# An antibody against the ATPase component of a Caballeronia sugar transporter

A phenylalanine projects from a helix of the target, with a glutamate about one turn before it and an arginine one turn after. This aromatic ring between opposite charges marks the antibody's site on the ATPase component of an ABC-type sugar transport system from Caballeronia.

The target sequence, possibly a single domain: MIYVSSHRQPRDVLNCLEDKLPSVSTSKLGSASELLVGPNAWLVTLTPSQYGSTVKVQKSSEDYGGLPEPEMRFDIARCTT

The starting antibody Fv: VH: QVQLQESGPGLVKPSETLSLTCTVSGFSGSYEEVHWVRQAPGKGLEWLGVITLNGVSYYNTPFTSRLTISVDTSKNQFSLKLSSVTAADTAVYYCAREKSSALDHWGQGTLVTVSS VL: EIVLTQSPDFQSVTPKEKVTITCRASQSVSSRLHWYQQKPDQSPKLLIKHANILESGIPSRFSGSGSGTDFTLTINSLEAEDAATYYCQQSYSVLRTFGQGTKLEIK

Predicted complex (target, then binder):
Amino acid sequence: MIYVSSHRQPRDVLNCLEDKLPSVSTSKLGSASELLVGPNAWLVTLTPSQYGSTVKVQKSSEDYGGLPEPEMRFDIARCTT
Amino acid sequence: QVQLQESGPGLVKPSETLSLTCTVSGFSGSYEEVHWVRQAPGKGLEWLGVITLNGVSYYNTPFTSRLTISVDTSKNQFSLKLSSVTAADTAVYYCAREKSSALDHWGQGTLVTVSS
Amino acid sequence: EIVLTQSPDFQSVTPKEKVTITCRASQSVSSRLHWYQQKPDQSPKLLIKHANILESGIPSRFSGSGSGTDFTLTINSLEAEDAATYYCQQSYSVLRTFGQGTKLEIK
Repeated sequence: MIYVSSHRQPRDVLNCLEDKLPSVSTSKLGSASELLVGPNAWLVTLTPSQYGSTVKVQKSSEDYGGLPEPEMRFDIARCTT
Repeated sequence: QVQLQESGPGLVKPSETLSLTCTVSGFSGSYEEVHWVRQAPGKGLEWLGVITLNGVSYYNTPFTSRLTISVDTSKNQFSLKLSSVTAADTAVYYCAREKSSALDHWGQGTLVTVSS
Repeated sequence: EIVLTQSPDFQSVTPKEKVTITCRASQSVSSRLHWYQQKPDQSPKLLIKHANILESGIPSRFSGSGSGTDFTLTINSLEAEDAATYYCQQSYSVLRTFGQGTKLEIK
């Protein structure tokens, strides 16, 4: 589980994640965006916050051979900093 | 216009640290990334790692214990250090800019020879 | 690690002919595959990005196709200046990998 606060605006973070993460499917949940990464490997929830964005990353309980965690951590870090 | 230029010593002794600098210009955004790639004489291209302008880096697996990539944005410089070098590290070293996943601008490359 | 295997390793080709170079990935890389040209003693030069998008300034005789695991670089009506080594490269993983290269020689 990864939890990151960012000063980047939600639209900017979303555009970065969609560009950098492989096999992304994005949907809206209220004001949040949910990104399903790979075939059921990772769920990324992007939520607006008062001064930027909050990003929550959850690994699927079923491992379908998606991105390794070090790569996911790098992609989240480069899009939230 | 984007430009990248590698620099550093052309000769490094075995077991020492190879140290290179990539000086960049013409970057237009805050989220551009620089990659290091090397090519042993007569061989193919080998990816070493990537770094963002904010210092977030990722290294190719064989190099994780020896490689350090860093950035100094006040100087528009990216640095590569490779410790404990052997003759197998003799190569032309390139820095390159990533845009939209592709490496669209490359430096001229600098040859580093590891020789006793 | 995603392995890219190019075919052929070498090809000697007559000018004006059509040349096809293939790149096969060990797993799907979607359309995140790029092609580079490298002439002797020069830096690699981006030709094709995202499998089929021609980079600005590259002649229209170059084209790319494919997705998933099988990709092709095509040079229609080869010119003498196209003698070079060609590399495919995937960006699906943060850990980038290159194909082993295909050297084209002109007869």

All structures and outcomes here come from computation, and none from measurement. Numbering runs sequentially along each chain, without an antibody scheme.

At the start, heavy-chain Val50, Val56 and Tyr58 and light-chain Val94 surround that ring, target Phe74. Heavy-chain Glu33 forms salt bridges with target Lys20 and Arg78, and heavy-chain Glu98 also pairs with Lys20. Each design is made from the incumbent, the best sequence so far, and compared with it.

## 1. Heavy-chain positions 54 and 56

Glutamate in place of heavy-chain Asn54 and isoleucine in place of Val56, versus the incumbent: predicted binding is about equivalent. The glutamate still touches target Thr81 but loses asparagine's hydrogen bond to its backbone. Isoleucine meets target Phe74 and Ala77 as valine does, while heavy-chain Tyr31 gains contact with target Cys16. Neither replacement is kept.

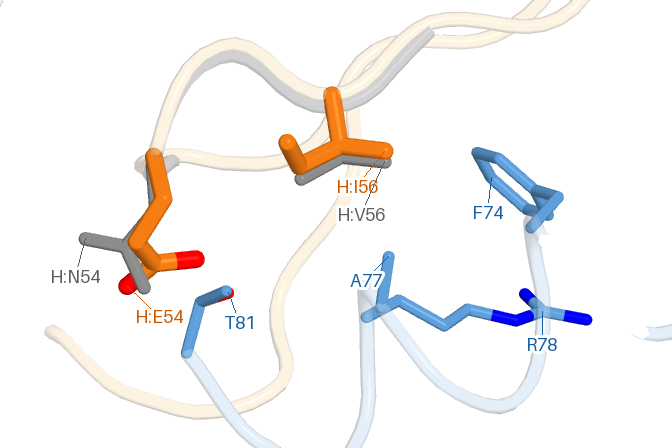
Heavy-chain Ile56 and Glu54 near target Phe74, Ala77, Arg78 and Thr81, with old side chains gray, new ones orange and target residues blue. Throughout, dashed lines are the polar contacts of just the one model drawn; the text follows the consensus of the predictions, so the two can differ.

## 2. Heavy-chain position 50, light-chain position 92

The verdict on threonine in place of heavy-chain Val50 and phenylalanine in place of light-chain Tyr92 is greatly reduced predicted binding. No reliable pose emerges, so any explanation rests on the old contacts. Threonine would bring a polar hydroxyl against target Phe74. Phenylalanine could still meet target Pro22 but cannot supply tyrosine's hydrogen bond to Ser23. Either may be responsible, and both are discarded.

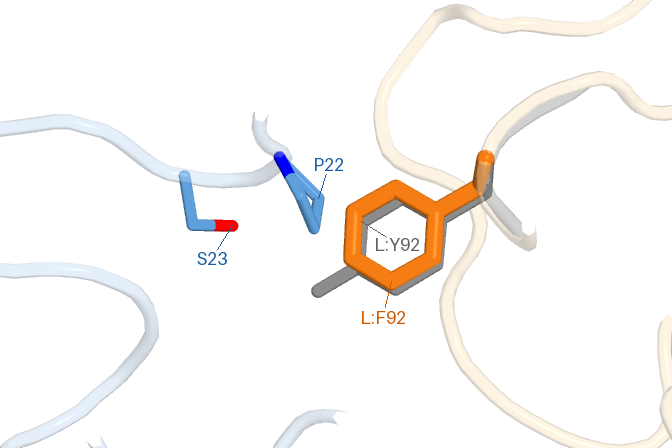
Light-chain Phe92, overlaid on the incumbent's pose, beside target Pro22 and Ser23.

## 3. Heavy-chain position 34, light-chain position 96

With isoleucine in place of heavy-chain Val34 and lysine in place of light-chain Arg96, modeled binding holds roughly steady. Position 34 makes no lasting contact in either form. Lysine, like arginine, leaves a positive charge near target Arg78, so any repulsion presumably persists. The incumbent stays.

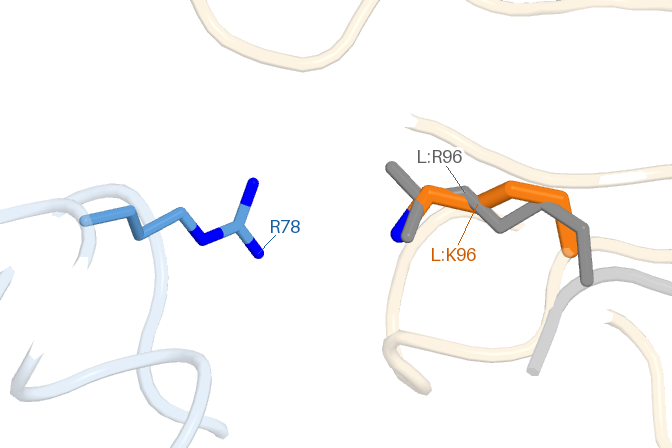
Lysine in place of light-chain Arg96, near target Arg78.

## 4. Heavy-chain positions 33 and 54, light-chain position 92

When arginine in place of heavy-chain Glu33, tyrosine in place of heavy-chain Asn54 and glutamine in place of light-chain Tyr92 are modeled, the complex is severely destabilized. Its geometry is uncertain. The charge reversal is the likeliest cause, since it would turn attraction to target Lys20 and Arg78 into repulsion. The other replacements may also disturb contacts with target Thr81, Pro22 and Ser23. None is retained.

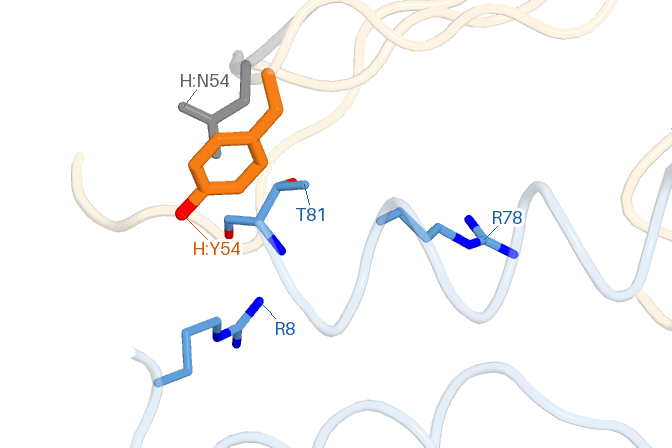
Heavy-chain Tyr54, overlaid on the incumbent's pose, with target Arg8, Arg78 and Thr81.

## 5. Heavy-chain positions 33 and 58, light-chain position 93

Given arginine in place of heavy-chain Glu33, tryptophan in place of heavy-chain Tyr58 and aspartate in place of light-chain Ser93, the model expects sharply diminished binding. Again the antibody cannot be placed reliably. Besides the repeated charge reversal, aspartate would confront target Glu71, serine's hydrogen-bond partner, with a like charge. Tryptophan may crowd tyrosine's seat on target Pro70, Glu71 and Phe74. All are dropped.

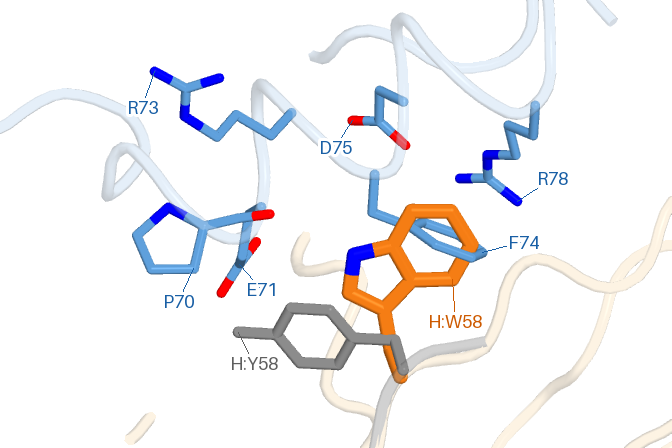
Heavy-chain Trp58, overlaid on the incumbent's pose, near target Pro70, Glu71 and Phe74.

## 6. Heavy-chain positions 52 and 57, light-chain position 95

Glutamine in place of heavy-chain Thr52, isoleucine in place of heavy-chain Ser57 and histidine in place of light-chain Leu95, versus the incumbent: predicted binding is weaker. Glutamine keeps threonine's contact with target Arg78 and adds a hydrogen bond to its backbone, while heavy-chain Glu98 gains a salt bridge to the same arginine. Positions 57 and 95 still only graze the target. These apparent gains do not explain the loss, and the incumbent stands.

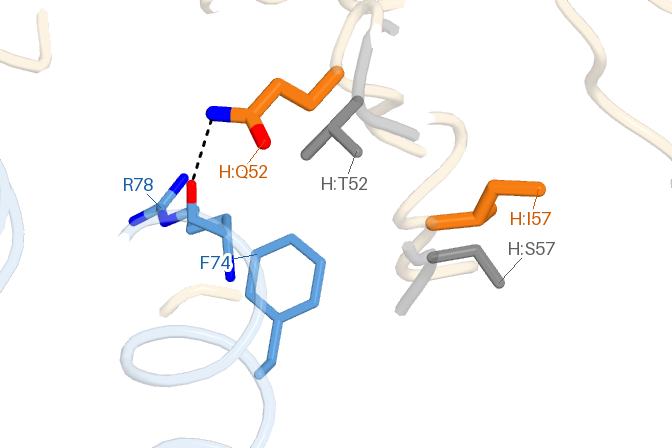
Heavy-chain Gln52 and Ile57 with target Phe74 and Arg78.

## 7. Heavy-chain positions 57 and 58

The verdict on valine in place of heavy-chain Ser57 and arginine in place of Tyr58 is much reduced predicted binding. Position 57 remains marginal. Tyrosine lies across target Pro70, Glu71 and Phe74, whereas arginine reaches only Phe74, suggesting that a flexible, charged chain substitutes poorly for the ring. New contacts from heavy-chain Tyr31 to target Cys16 and heavy-chain Glu98 to target Arg78 do not compensate, and the design is set aside.

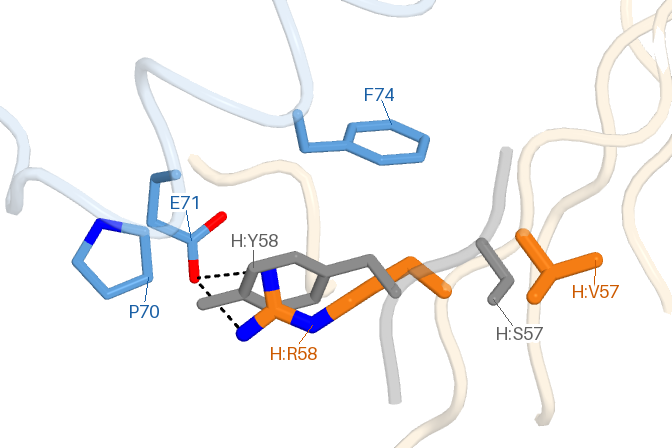
Heavy-chain Arg58 and Val57 with target Pro70, Glu71 and Phe74.

## 8. Heavy-chain positions 31 and 52

With arginine in place of heavy-chain Tyr31 and tyrosine in place of Thr52, modeled binding drops steeply. No dependable structure results. In the incumbent, Tyr31 rests against target Arg8 and hydrogen-bonds to Asp12, while Thr52 meets target Arg78. Repulsion from Arg8 or crowding at Arg78 could account for the loss. Neither replacement is kept.

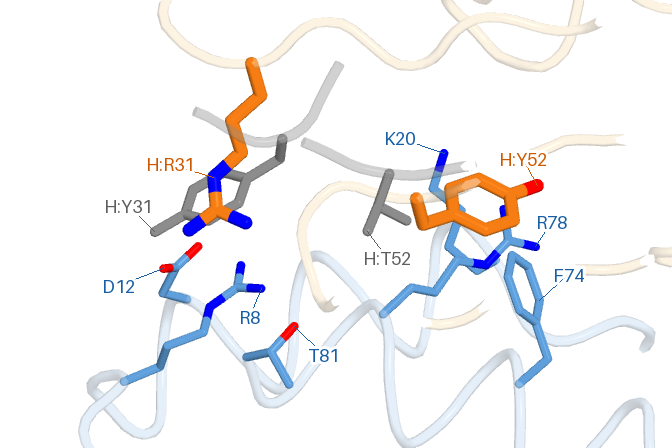
Heavy-chain Arg31 and Tyr52, overlaid on the incumbent's pose, near target Arg8, Asp12, Phe74 and Arg78.

## 9. Heavy-chain position 100, light-chain position 95

When asparagine in place of heavy-chain Ser100 and arginine in place of light-chain Leu95 are modeled, the complex is stabilized. Position 100 has no persistent contact before or after. Arginine, like leucine, only brushes target Glu71, although its charge may attract that acid. Heavy-chain Glu98 gains a salt bridge to target Arg78, but also does so in designs 6 and 7, so this is an insufficient explanation. Both replacements enter the new incumbent.

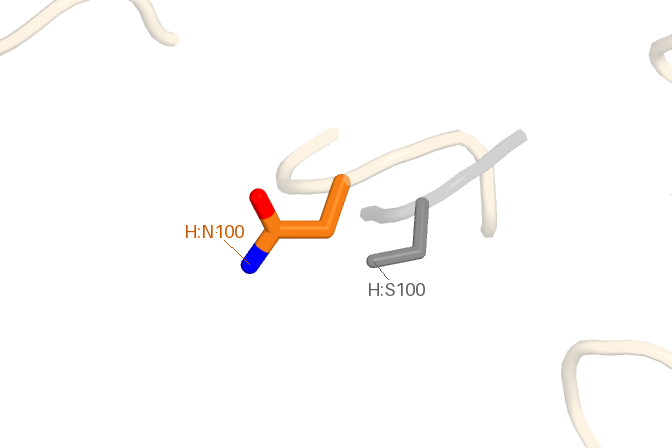
Asparagine in place of heavy-chain Ser100, with no target residue close enough to draw.

## 10. Heavy-chain positions 54 and 58

Given alanine in place of heavy-chain Asn54 and phenylalanine in place of Tyr58, the model expects improved binding. Alanine largely gives up the contact with target Thr81. Phenylalanine covers target Pro70, Glu71 and Phe74 as tyrosine does, and shedding a hydroxyl that makes no hydrogen bond to the target may lower the cost of burial. The credit cannot be divided, and both are carried forward.

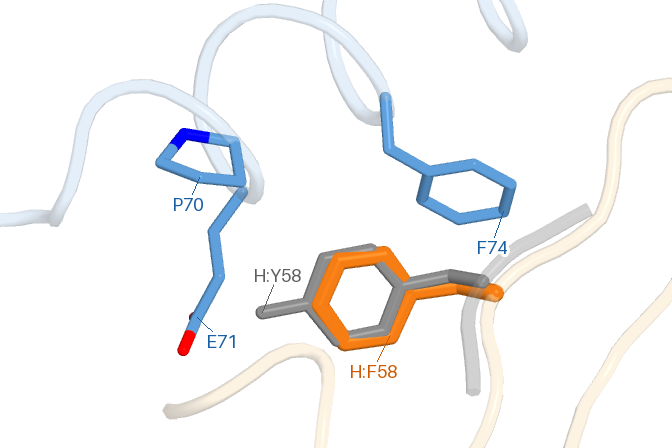
Phenylalanine in place of heavy-chain Tyr58, with target Pro70, Glu71 and Phe74.

## 11. Heavy-chain position 57, light-chain positions 30 and 52

Threonine in place of heavy-chain Ser57, glycine in place of light-chain Ser30 and serine in place of light-chain Asn52, versus the incumbent: predicted binding is about equivalent. Threonine skims target Phe74 as serine does, and neither light-chain position engages the target steadily. The incumbent is unchanged.

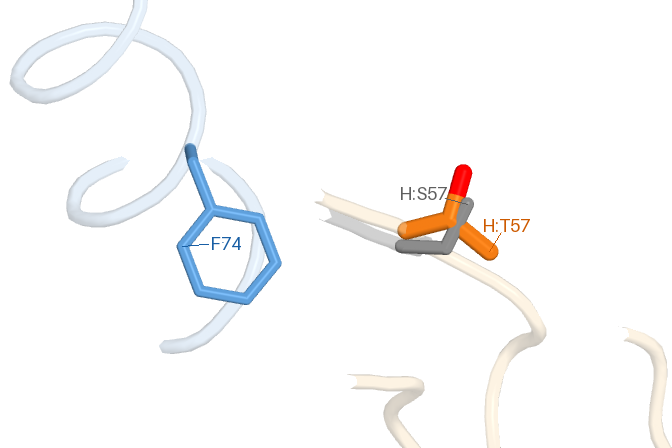
Threonine in place of heavy-chain Ser57, beside target Phe74.

## 12. Heavy-chain positions 58 and 101, light-chain position 92

The verdict on serine in place of heavy-chain Phe58, lysine in place of heavy-chain Ser101 and phenylalanine in place of light-chain Tyr92 is greatly reduced predicted binding. Ser58 keeps target Phe74 but loses Pro70 and Glu71. Lys101 trades a hydrogen bond to target Asp19 for one to the Lys20 backbone and brings positive charge near Arg78. Phe92 leaves target Pro22 and Ser23, scarcely reaching Leu67 and Glu71.

Elsewhere, light-chain Arg32 loses hydrogen bonds to the target backbone at Glu18 and Lys20, although heavy-chain Tyr31 and Glu33 gain contacts. Any of the replacements could contribute to the loss, and none is kept.

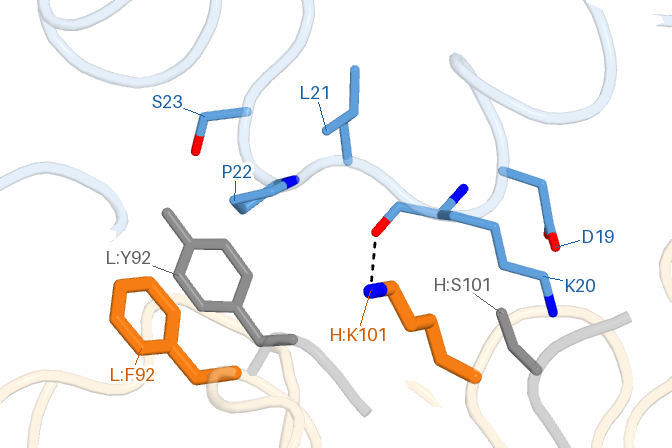
Heavy-chain Lys101 and light-chain Phe92 along target Asp19 to Ser23.

## 13. Heavy-chain position 31, light-chain position 92

With arginine in place of both heavy-chain Tyr31 and light-chain Tyr92, modeled binding holds about steady. Arg31 loses the hydrogen bond to target Asp12 and lies against the like-charged Arg8, perhaps compensating through new hydrogen bonds to the target backbone at Arg78 and Thr81. Arg92 keeps target Pro22 but loses Ser23. This tolerance shifts suspicion in design 8 toward heavy-chain Tyr52, though the backgrounds differ. The incumbent remains.

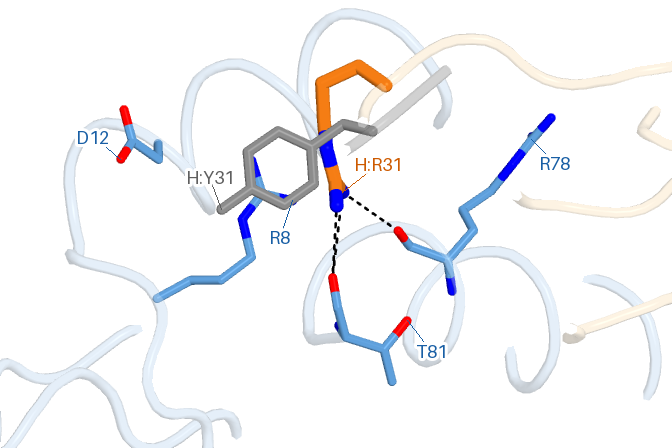
Heavy-chain Arg31 with target Arg8, Asp12, Arg78 and Thr81.

## 14. Heavy-chain position 99, light-chain position 92

When tyrosine in place of heavy-chain Lys99 and tryptophan in place of light-chain Tyr92 are modeled, the complex is essentially unaffected. Neither residue at 99 holds a target contact. Tryptophan stays on target Pro22 and reaches Leu67, and this added nonpolar contact may offset the lost hydrogen bond to Ser23. Neither replacement is adopted.

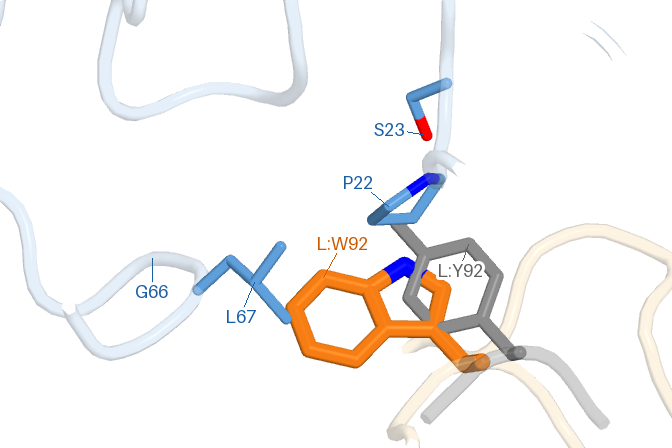
Light-chain Trp92 with target Pro22, Ser23, Gly66 and Leu67.

## 15. Heavy-chain position 58, light-chain position 95

Given tyrosine in place of heavy-chain Phe58 and leucine in place of light-chain Arg95, the model expects diminished binding. Tyrosine covers the same target residues as phenylalanine, while leucine loses arginine's glancing contact with target Glu71. Because both replacements restore starting residues, at least one of Phe58 and Arg95 appears to contribute to the earlier gains. The incumbent keeps both.

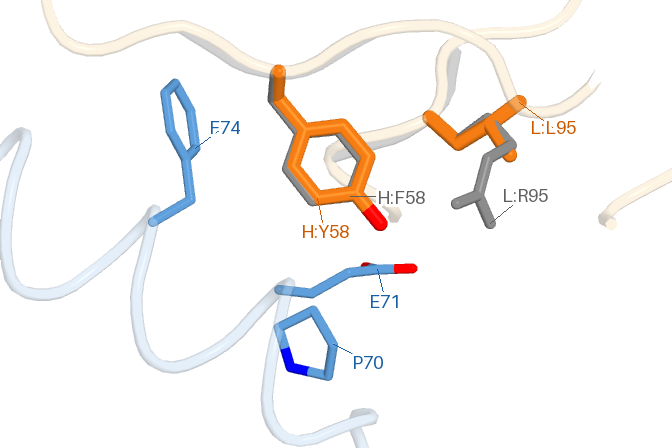
Heavy-chain Tyr58 and light-chain Leu95 with target Pro70, Glu71 and Phe74.

## 16. Heavy-chain positions 28, 57 and 102

Threonine in place of both heavy-chain Ser28 and Ser57, with isoleucine in place of Ala102, versus the incumbent: predicted binding is stronger. The contacts do not explain why. Positions 28 and 102 make no sustained contact, and Thr57 only skims target Phe74, as in design 11, which brings no gain. These beta-branched residues may help shape their loops. All three are kept.

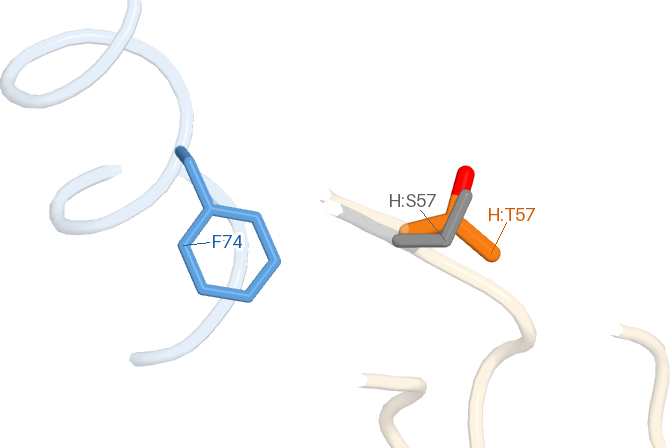
Heavy-chain Thr57 beside target Phe74.

## The resulting antibody

Design 16 is the best overall, with a confidently modeled interface and far better predicted binding than the start. It carries heavy-chain Thr28, Ala54, Thr57, Phe58, Asn100 and Ile102, with light-chain Arg95.

Its sequence: VH: QVQLQESGPGLVKPSETLSLTCTVSGFTGSYEEVHWVRQAPGKGLEWLGVITLAGVTFYNTPFTSRLTISVDTSKNQFSLKLSSVTAADTAVYYCAREKNSILDHWGQGTLVTVSS VL: EIVLTQSPDFQSVTPKEKVTITCRASQSVSSRLHWYQQKPDQSPKLLIKHANILESGIPSRFSGSGSGTDFTLTINSLEAEDAATYYCQQSYSVRRTFGQGTKLEIK

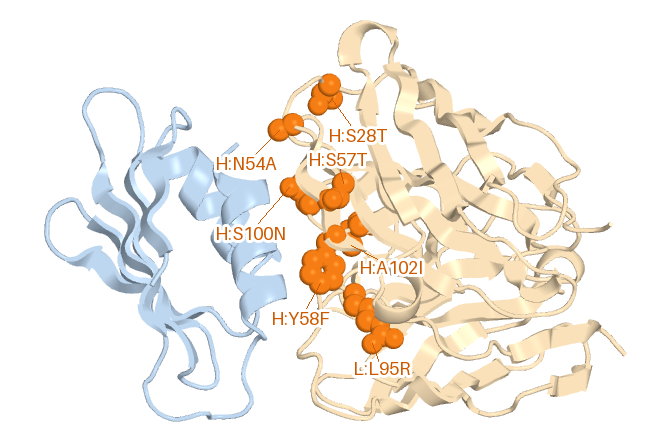
The whole final complex, with the target pale blue, the antibody pale orange and side chains that differ from the start as orange spheres.

## What the target asks of a binder

The predictions favor a largely nonpolar enclosure for target Phe74, built from heavy-chain Val50, Thr52, Val56 and Phe58 and light-chain Val94. Position 58 appears to need a six-membered aromatic ring that also spans target Pro70 and Glu71, and position 52 a compact side chain.

Around this core, the favored designs keep acids at heavy-chain 33 and 98, facing the basic patch of target Lys20 and Arg78. Light-chain Ser93 and the Val94 backbone hydrogen-bond to target Glu71, with light-chain Arg95 nearby. Heavy-chain Ser101 hydrogen-bonds to target Asp19, and light-chain Arg32 to the target backbone from Glu18 to Leu21. There is more latitude at heavy-chain 31, which can accept arginine, and light-chain 92, which can accept arginine or tryptophan, although designs with phenylalanine or glutamine at 92 fare badly.

Since replacements come in groups, individual cautions remain inferences. The predictions argue against positive charge at heavy-chain 33 or 101, an acid at light-chain 93, added polarity at heavy-chain 50, bulk at heavy-chain 52, and loss of the ring at heavy-chain 58.